Interviewer: What chemical problem does this site pose for a binder?

Designer: It mixes demands. The target offers greasy side chains, Ile58, Leu59 and Phe67, beside the positively charged Arg56 and polar Thr60 and Gln61. Much of this lies on strands, whose backbone can also hydrogen-bond, with a loop at Val37, Thr38 and Phe39 alongside. A binder has to cover grease, answer a charge and satisfy polar groups at once.

Interviewer: Which proteins are these?

Designer: The target is an aspartyl protease from the TACK group of archaea, and the binder is a nanobody, numbered straight along its chain. Whether a replacement helps or hurts binding is a computer prediction, as are the structures, and no experiment has tested either.

Target sequence: MLEPLIRENDMGKTMITIKLYGPSGTAELESLVDTGVTFTKISRSLASKIGLKPKRNILTQVATGEFVSRSAGTLEGELEGVKDLIPVVIGEDHEPAVIGYTTLEILGFKVNPITEKLESTHAVEY
Starting nanobody, the first template: QVQLVESGGGLVQAGDSLRLSCAASGRTFSSYNMGWFRQALGKEREFVAVISASGGSTYYTDSVKGRFTISRDNAKNTVYLQMNSLKPEDTAVYYCARTLRSYIDLDNLEAAFDYWGQGTQVTVSS

Modelled complex:
């Protein structure tokens, strides 16, 4: 039985599953949507498994406001047929993965601020 | 209109201390993360320190950690850099800058900050 790529968990929170394509393999990343987070964070072990080679360091603020240094790179991500390069940062294996809003925007989605649900933004703009 | 004006630079001897100030004009100073950066002659501008909007979190480049302290006074719209145990290698023009972003790409500082001061010269003689 196939799980939908965009779903609600037991508490009504929106979950998405994106496919990640690295030089050494692919993986699926399932996480809560969190529009307060700029960059998608993947674990060190997942990054190693798919062969991501980080190219730079970024200072990011965690939820407490603390600045932390993280390795960063790009890789191809896919959601509902939309495939594009997304920015990712690498976290430690004990840290939860998160899908950040830049990934959502690149893949053509936004969170409706009233319903808190994902909406497609694939319409042609003029 | 925002302006950032650095002051407090000068000529000092190695081992001396110096305190830089950055006075901000305009609205919403307390909403911005603030940073200090420096550029030595013939080199690219580099990150020195950053402080969160609330003042609750700081981060320093390794070469100044333990010697420099960034602080802010949101009531006075001012950011400070206390520089102790100065070395000739600290000679540079020091800039303050601001950002609303929760991240800083250390390899692309110009894109990370939306406004920069004009700089103040610090010269450390041996």
């Amino acid at each position: 039985m196939l799980e939908p790529l965009i779903r609600e968990n037991d508490m009504g929170k929106t979950m998405i599953t994106i496919k990640l394509y690295g030089p050494s393999g692919t993986a699926e990343l399932e996480s809560l949507v969190d529009t307060g987070v700029t960059f998608t964070k993947i674990s060190r072990s997942l990054a190693s498994k798919i062969g991501l080679k980080p190219k730079r360091n970024i200072l990011t603020q965690v939820a407490t406001g603390e600045f932390v240094s993280r390795s960063a790179g790009t890789l191809e991500g896919e959601l509902e047929g939309v495939k594009d390069l997304i920015p990712v940062v690498i976290g430690e294996d004990h840290e939860p993965a998160v899908i950040g809003y830049t990934t959502l925007e690149i893949l053509g989605f936004k969170v409706n601020p009233i319903t808190e649900k994902l909406e497609s933004t694939h319409a042609v703009e003029y | 209109q925002v302006q950032l004006v650095e002051s407090g630079g000068g000529l000092v001897q190695a081992g001396d201390s110096l305190r830089l100030s950055c006075a901000a004009s305009g609205r919403t100073f307390s909403s911005y993360n603030m940073g200090w950066f420096r550029q030595a002659l013939g080199k690219e501008r580099e990150f020195v320190a950053v402080i969160s909007a609330s003042g609750g979190s700081t981060y320093y480049t390794d070469s100044v950690k333990g010697r420099f302290t960034i602080s802010r006074d949101n009531a006075k719209n001012t950011v400070y850099l206390q520089m102790n145990s100065l070395k000739p290698e600290d000679t540079a023009v020091y800039y303050c800058a601001r950002t609303l972003r929760s991240y800083i790409d250390l390899d692309n500082l110009e894109a990370a900050f939306d406004y920069w001061g004009q700089g103040t010269q610090v010269t450390v003689s041996s």

Interviewer: The first mutant combines Ser57Gly and Tyr59Glu in CDR2 with Asp105Asn and Asp107Ile in CDR3. How does it fare?

Designer: It is computed to be highly unfavorable, so the template stands. There, Ser57 hydrogen-bonds to the backbone of target Phe67, Tyr59 covers Leu59 and Phe67, Asp105 forms a salt bridge with Arg56, and Asp107 rests against Arg56. The mutant's modelled placement is too uncertain to read new contacts from. One likely problem is Glu59, which brings a charge to a greasy patch, but the four replacements can't be separated.

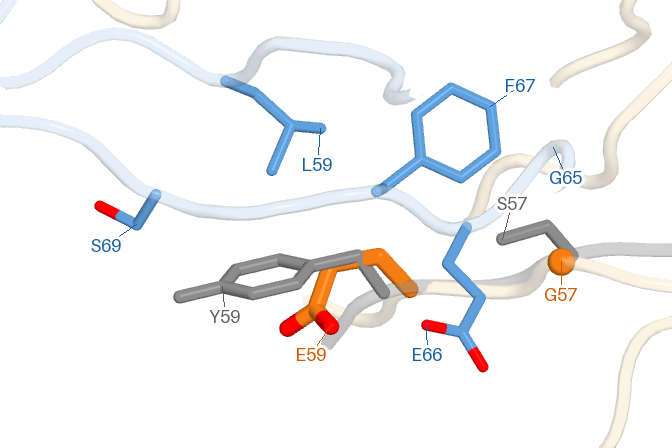
Tyr59Glu and Ser57Gly near target Leu59, Gly65, Glu66, Phe67 and Ser69, with the old side chains gray, the new ones orange and the target blue. In every panel, a dashed line is a polar contact in that particular model; the discussion ignores those that don't recur across predictions.

Interviewer: Next, four neighbors in CDR3 change together: Ser102Arg, Tyr103Glu, Ile104Lys and Asp105Tyr. What is the verdict?

Designer: This set is computed to be favorable, and it becomes the template. The contacts don't explain why. Before, Ser102 and Ile104 pair with the target's backbone at Gln61 and Leu59, Tyr103 covers Thr38, Phe39, Ile58 and Thr60, and Asp105 holds Arg56. Afterwards the whole pose shifts: Arg102 has no lasting contact, Glu103 and Lys104 only graze the target, and Tyr105 lies on Val62. Ser52 and Ser57 now touch Phe67, while Leu106 swaps its packing on Leu59 for a backbone pairing with Gln61.

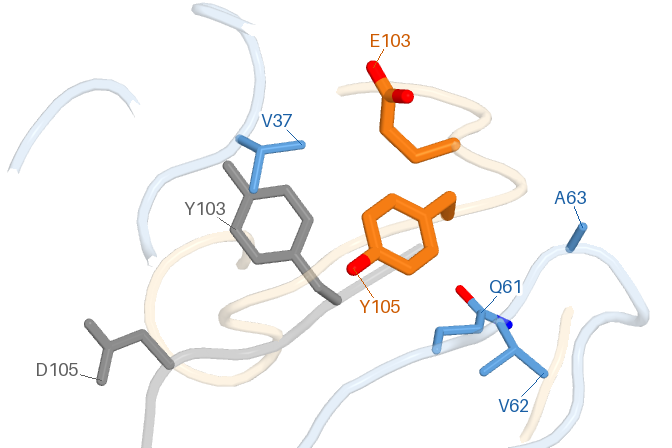
Tyr103Glu and Asp105Tyr near target Val37, Gln61, Val62 and Ala63, with the old binder laid onto the new pose.

Interviewer: Staying in CDR3, what do Leu100Val, Arg101Glu and Arg102Thr do to that template?

Designer: Together they are computed to be favorable, so all three are kept. None of the old side chains has a steady contact. Val100 still has none and Glu101 merely brushes Gln61, but Thr102 hydrogen-bonds through its backbone to Thr60 and Gln61 and rests on Gln61. Perhaps a small, uncharged threonine fits against the strand more easily than a long, charged arginine. The pose shifts again, though, so Thr102 can't take sole credit. Glu103 now reaches the backbone of Thr38, and Ser57 regains its bond to the backbone of Phe67, while Phe47 leaves Leu59 and Tyr105 leaves Val62.

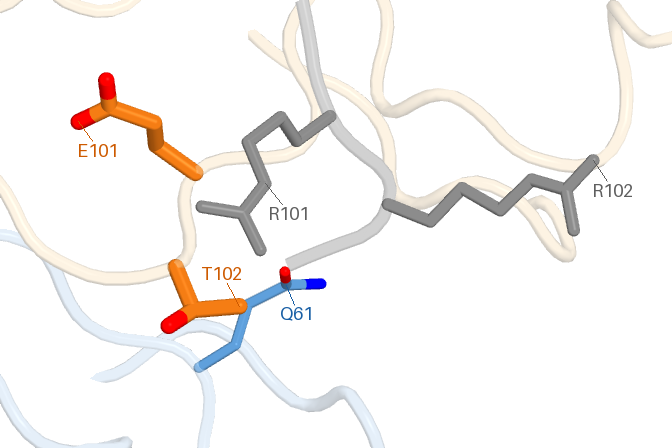
Arg102Thr and Arg101Glu near target Gln61, with the old binder laid onto the new pose.

Interviewer: Now Asn33Gln in CDR1 joins Glu103Asn and Tyr105Gly in CDR3. Does the trio help?

Designer: No, it is computed to be highly unfavorable, and the template is unchanged. Gln33 keeps the hydrogen bond to Gln61 and the contact with Phe67. Asn103 still bonds to Thr38 and Thr60, but loses Glu103's bonds to the backbone of Thr38 and Phe39. Tyr105 had covered Phe39, Arg56 and Ile58, whereas Gly105 just grazes Asn57 and Ile58. Glycine has no side chain to provide that cover, which may explain part of the loss. Thr102's backbone bonds to Thr60 and Gln61 also disappear.

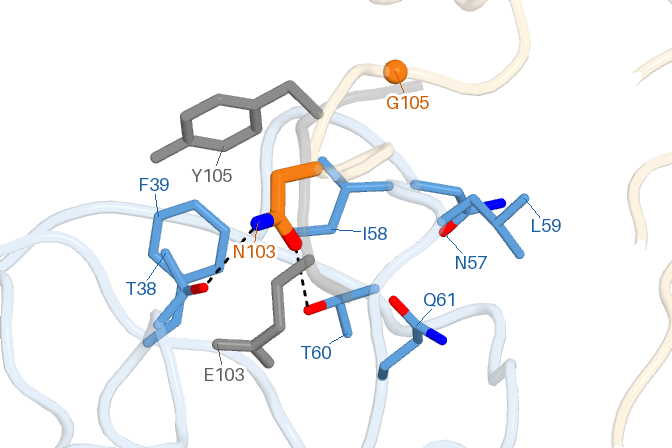
Glu103Asn and Tyr105Gly near target Thr38, Phe39, Asn57, Ile58, Leu59, Thr60 and Gln61.

Interviewer: The following mutant has Tyr59Ala in CDR2, plus Lys104Asn, Tyr105Trp and Leu109Met in CDR3. Where does it land?

Designer: It lands well below the template, computed to be highly unfavorable. Ala59 still touches Leu59 and Phe67 but no longer Ser69, and its small size probably leaves more of the grease uncovered. Asn104 gives up Lys104's backbone pairing with Leu59 and sits on Gly65. Trp105 moves to Val37 and Val62, away from Phe39, Arg56 and Ile58. Met109 actually gains, adding Phe67 and a backbone pairing to its hold on Leu59, but Thr102 loses both its backbone bonds. No single replacement can be blamed.

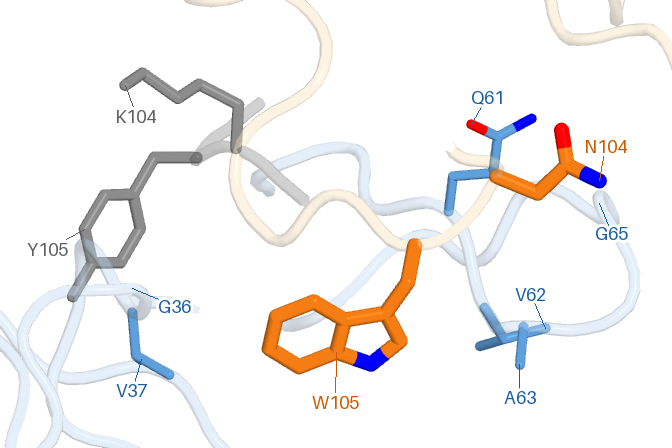
Tyr105Trp and Lys104Asn near target Gly36, Val37, Gln61, Val62, Ala63 and Gly65, with the old binder laid onto the new pose.

Interviewer: What about Ser52Leu and Thr58Val in CDR2 with Glu103His in CDR3?

Designer: That combination is computed to be highly unfavorable and is dropped. In the template, Ser52 touches Phe67, Thr58 just reaches it, and Glu103 bonds to Thr60 and to the backbone of Thr38 and Phe39. The mutant has no trustworthy pose, so its own contacts stay unknown. Leucine may be too bulky for the place of a small serine, though the other two changes could matter as much.

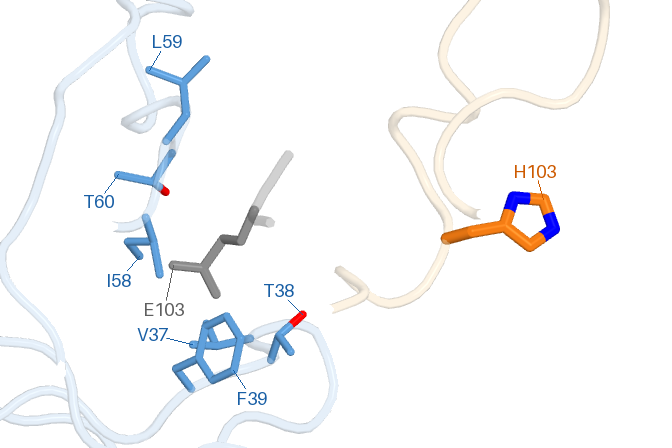
Glu103His near target Val37, Thr38, Phe39, Ile58, Leu59 and Thr60, with the mutant laid onto the template's pose.

Interviewer: A lone replacement follows, Thr99Leu, early in CDR3. What does it do?

Designer: On its own it is computed to be favorable, and Leu99 joins the template. Thr99 makes no lasting contact, while Leu99 settles on target Phe67. The likely reason is simple: a greasy side chain suits an aromatic neighbor better than a small polar one does.

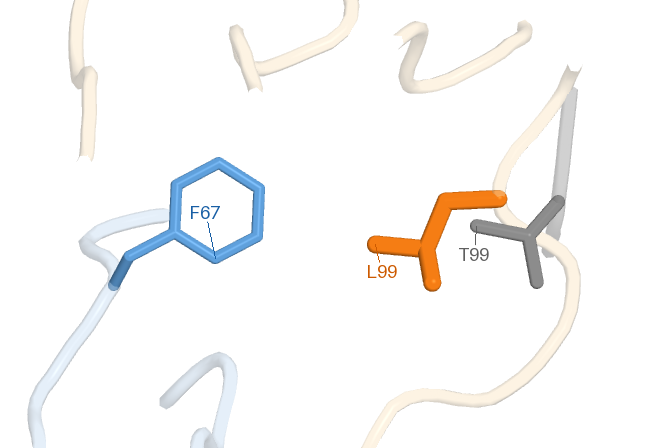
Thr99Leu near target Phe67.

Interviewer: Then Ser52Lys in CDR2 is tried with Leu99Tyr, Tyr105Lys and Asp107Glu in CDR3. Better or worse?

Designer: Far worse: the set is computed to be highly unfavorable, and the template holds. Ser52 and Leu99 both touch Phe67 there, Tyr105 covers Phe39, Arg56 and Ile58, and Asp107 forms a salt bridge with Arg56. No reliable pose shows what replaces these contacts. Lys105 would put a positive charge near the positive Arg56, a plausible source of repulsion, but its share of the loss is unknown.

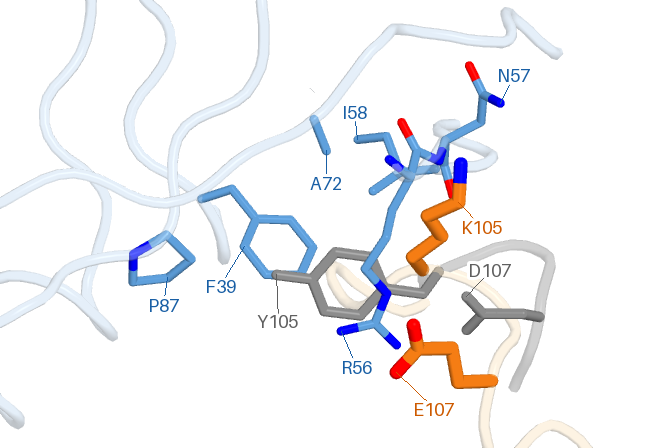
Tyr105Lys and Asp107Glu near target Phe39, Arg56, Asn57, Ile58, Ala72 and Pro87, with the mutant laid onto the template's pose.

Interviewer: How do Asn33Phe in CDR1, Ser57Thr and Thr58Lys in CDR2, and Leu106Met in CDR3 perform together?

Designer: As a group they are computed to be highly unfavorable, so none is kept. Asn33 bonds to Gln61 and rests on Phe67, Ser57 bonds to the backbone of Phe67, and Leu106 pairs with the backbone of Asn57 while covering Asn57, Ile58 and Leu59. Thr58 contributes little. The mutant's pose is again too doubtful to interpret. Phenylalanine's side chain can't hydrogen-bond to Gln61 as asparagine's can, which may be one cost among several.

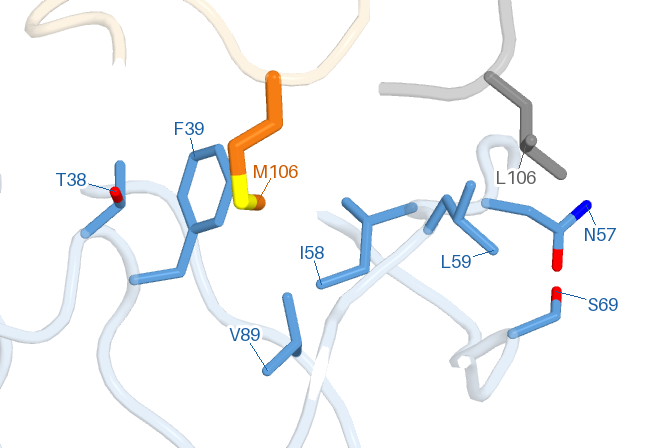
Leu106Met near target Thr38, Phe39, Asn57, Ile58, Leu59, Ser69 and Val89, with the mutant laid onto the template's pose.

Interviewer: And Ile51Val, alone in CDR2?

Designer: It is computed to be neutral, and the template keeps Ile51. Both side chains only graze Phe67. They are similar in size and equally greasy, so little probably changes.

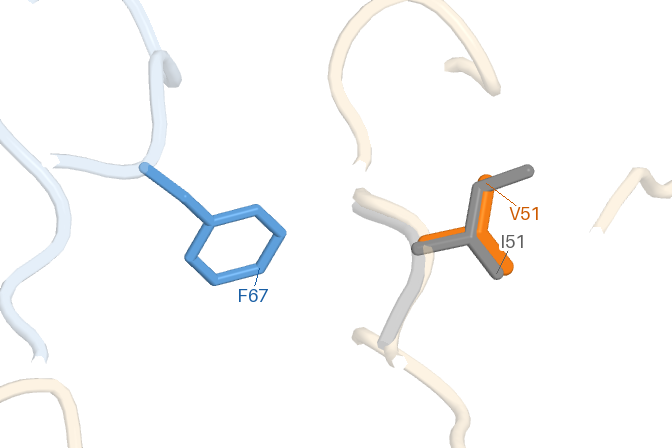
Ile51Val near target Phe67.

Interviewer: Tyr59His in CDR2 now comes with Tyr105Trp and Asp107Ser in CDR3. What is the result?

Designer: The trio is computed to be highly unfavorable, even though Trp105 keeps Phe39, Arg56 and Ile58 and adds Ala72 and Pro87. His59 holds on to Leu59 but loses Phe67 and Ser69, and Ser52 also leaves Phe67. Ser107 keeps only a hydrogen bond to Arg56. Being neutral, it can't form the salt bridge that Asp107 does, which may weaken the hold. The template remains, and the shares of blame are unclear.

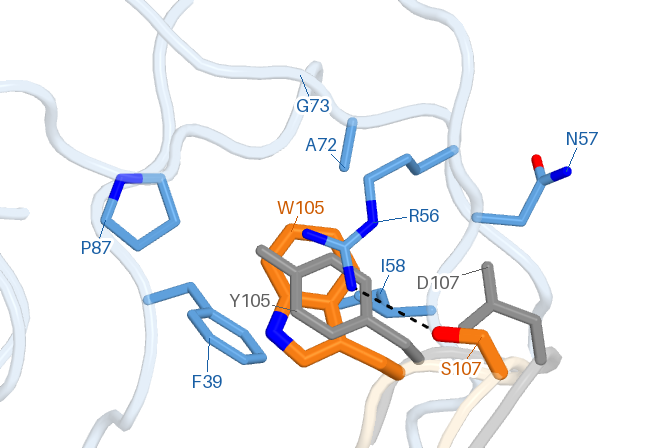
Tyr105Trp and Asp107Ser near target Phe39, Arg56, Asn57, Ile58, Ala72, Gly73 and Pro87.

Interviewer: What if position 105 changes by itself, Tyr105Gln?

Designer: Even alone, this replacement is computed to be highly unfavorable, and Tyr105 stays. Gln105 gains a hydrogen bond to Arg56 and still covers Arg56 and Ile58, but it loses Phe39. Nearby, Glu103 stops packing against Thr38 and Leu106 against Ile58. The missing aromatic ring is the likeliest reason, since glutamine offers less greasy surface.

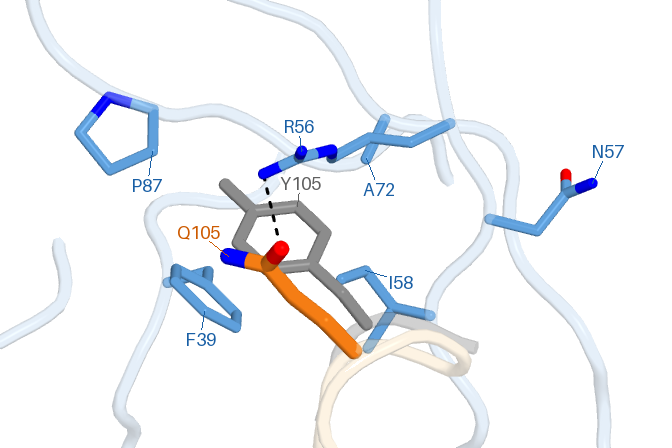
Tyr105Gln near target Phe39, Arg56, Asn57, Ile58, Ala72 and Pro87.

Interviewer: The next mutant has Ser57Asn in CDR2 and Glu103Asp, Lys104Ile and Leu106Gly in CDR3. Is it an advance?

Designer: It is not; it is computed to be highly unfavorable. Asn57 bonds to the backbone of Gly65 instead of Phe67. Asp103 keeps its charge but only one of Glu103's bonds, to the backbone of Thr38, perhaps because it is shorter. Ile104 loses the backbone pairing with Leu59, and Gly106 scarcely meets the strand that Leu106 covers. The pose shifts too, pulling Asn33 and Leu99 off Phe67, so the causes are tangled. The template is retained.

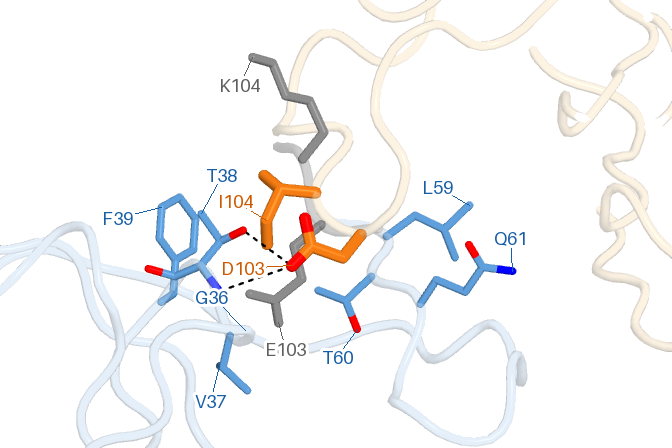
Glu103Asp and Lys104Ile near target Gly36, Val37, Thr38, Phe39, Leu59, Thr60 and Gln61.

Interviewer: Lys104Ile returns, this time with Tyr105Asp and Leu106Glu, all in CDR3. How does that compare?

Designer: This mutant is computed to be unfavorable, though less severely than many others, and the template stays. Ile104 keeps the pairing with Leu59 and packs there too. Glu106 keeps Leu106's contacts and adds a hydrogen bond to Ser69. Asp105 gains a salt bridge with Arg56 but gives up Phe39, and losing the aromatic ring may outweigh the new charge pair. Glu103 also loses its bonds to Thr60 and the backbone of Phe39.

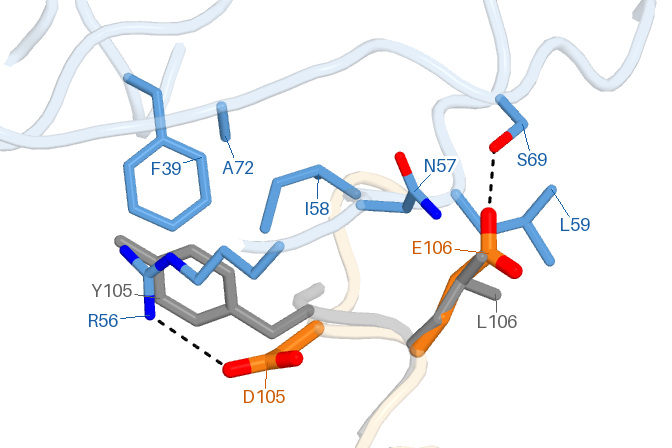
Leu106Glu and Tyr105Asp near target Phe39, Arg56, Asn57, Ile58, Leu59, Ser69 and Ala72.

Interviewer: What happens with Thr58Tyr in CDR2 plus Leu99Val and Thr102Ile in CDR3?

Designer: The three together are computed to be highly unfavorable and go no further. Tyr58 grazes Phe67 just as Thr58 does. Val99 loses Leu99's contact with Phe67, probably because it is shorter. Ile102 packs on Leu59, Thr60, Gln61 and Phe67, yet both of Thr102's backbone bonds vanish, and Glu103 loses its bonds to Thr60 and the backbone of Phe39. The contributions can't be divided.

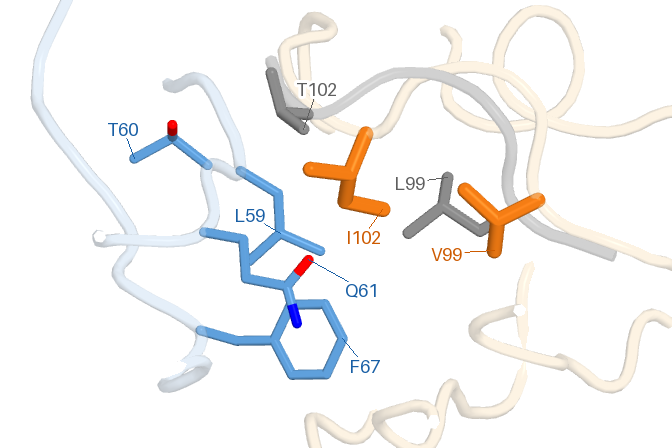
Thr102Ile and Leu99Val near target Leu59, Thr60, Gln61 and Phe67.

Interviewer: And Ser52Phe, by itself in CDR2?

Designer: Alone, it is computed to be highly unfavorable, so Ser52 remains. The small serine rests against Phe67, but the mutant has no dependable pose to show where the phenylalanine goes. Its bulk is the likeliest problem.

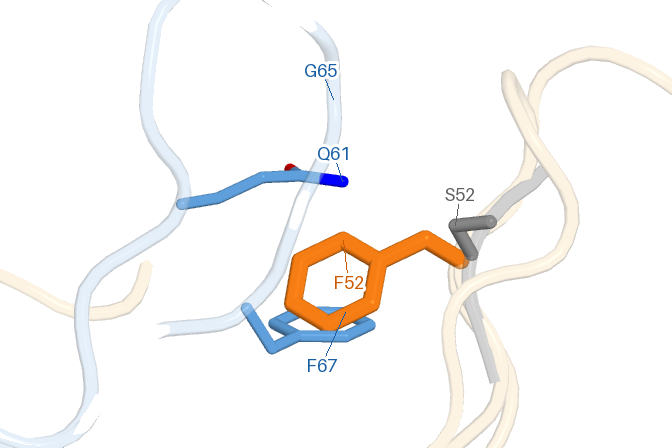
Ser52Phe near target Gln61, Gly65 and Phe67, with the mutant laid onto the template's pose.

Interviewer: So which design finishes best?

Designer: The template that gained Leu99. It is predicted to be far better than the starting nanobody, with a confidently modelled interface, and all its differences lie in CDR3, from 99 to 105.

Final nanobody: QVQLVESGGGLVQAGDSLRLSCAASGRTFSSYNMGWFRQALGKEREFVAVISASGGSTYYTDSVKGRFTISRDNAKNTVYLQMNSLKPEDTAVYYCARLVETEKYLDNLEAAFDYWGQGTQVTVSS

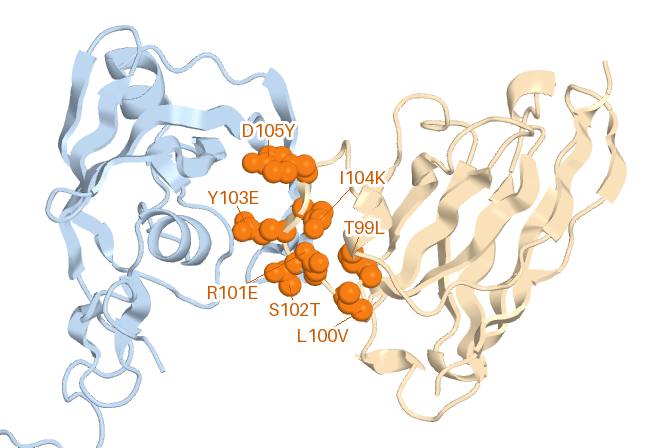
The whole final complex, with the target pale blue, the binder pale orange, and the side chains that differ from the start shown as orange spheres.

Interviewer: What does this target want from a binder?

Designer: The predictions favor an aromatic tyrosine at 105, over Phe39, Arg56 and Ile58. Glutamine fails there alone, and glycine, lysine, aspartate and tryptophan all sit in losing combinations. They also favor a greasy leucine at 99 against Phe67, and a small serine at 52, where phenylalanine fails alone and leucine and lysine fail in company.

Other positions carry more doubt, because they change only in groups. Glu103 looks worth keeping for its length and charge, as asparagine, histidine and aspartate all appear in losing sets. Thr102 seems to suit the strand, where its backbone bonds to Thr60 and Gln61. Asp107 answers Arg56 with a negative charge, Tyr59 covers Leu59 and Phe67, and Leu106 lies along Asn57, Ile58 and Leu59. Asn33 and Ser57 supply polar contacts around Phe67, and no tested change at either belongs to a winning set. Position 51 tolerates valine.

What to avoid, on these predictions, is bulk at 52, loss of the ring at 105 and, more tentatively, a charge at 59. A new contact is no guarantee either: Gln105 gains a bond to Arg56 and is still predicted to bind far worse.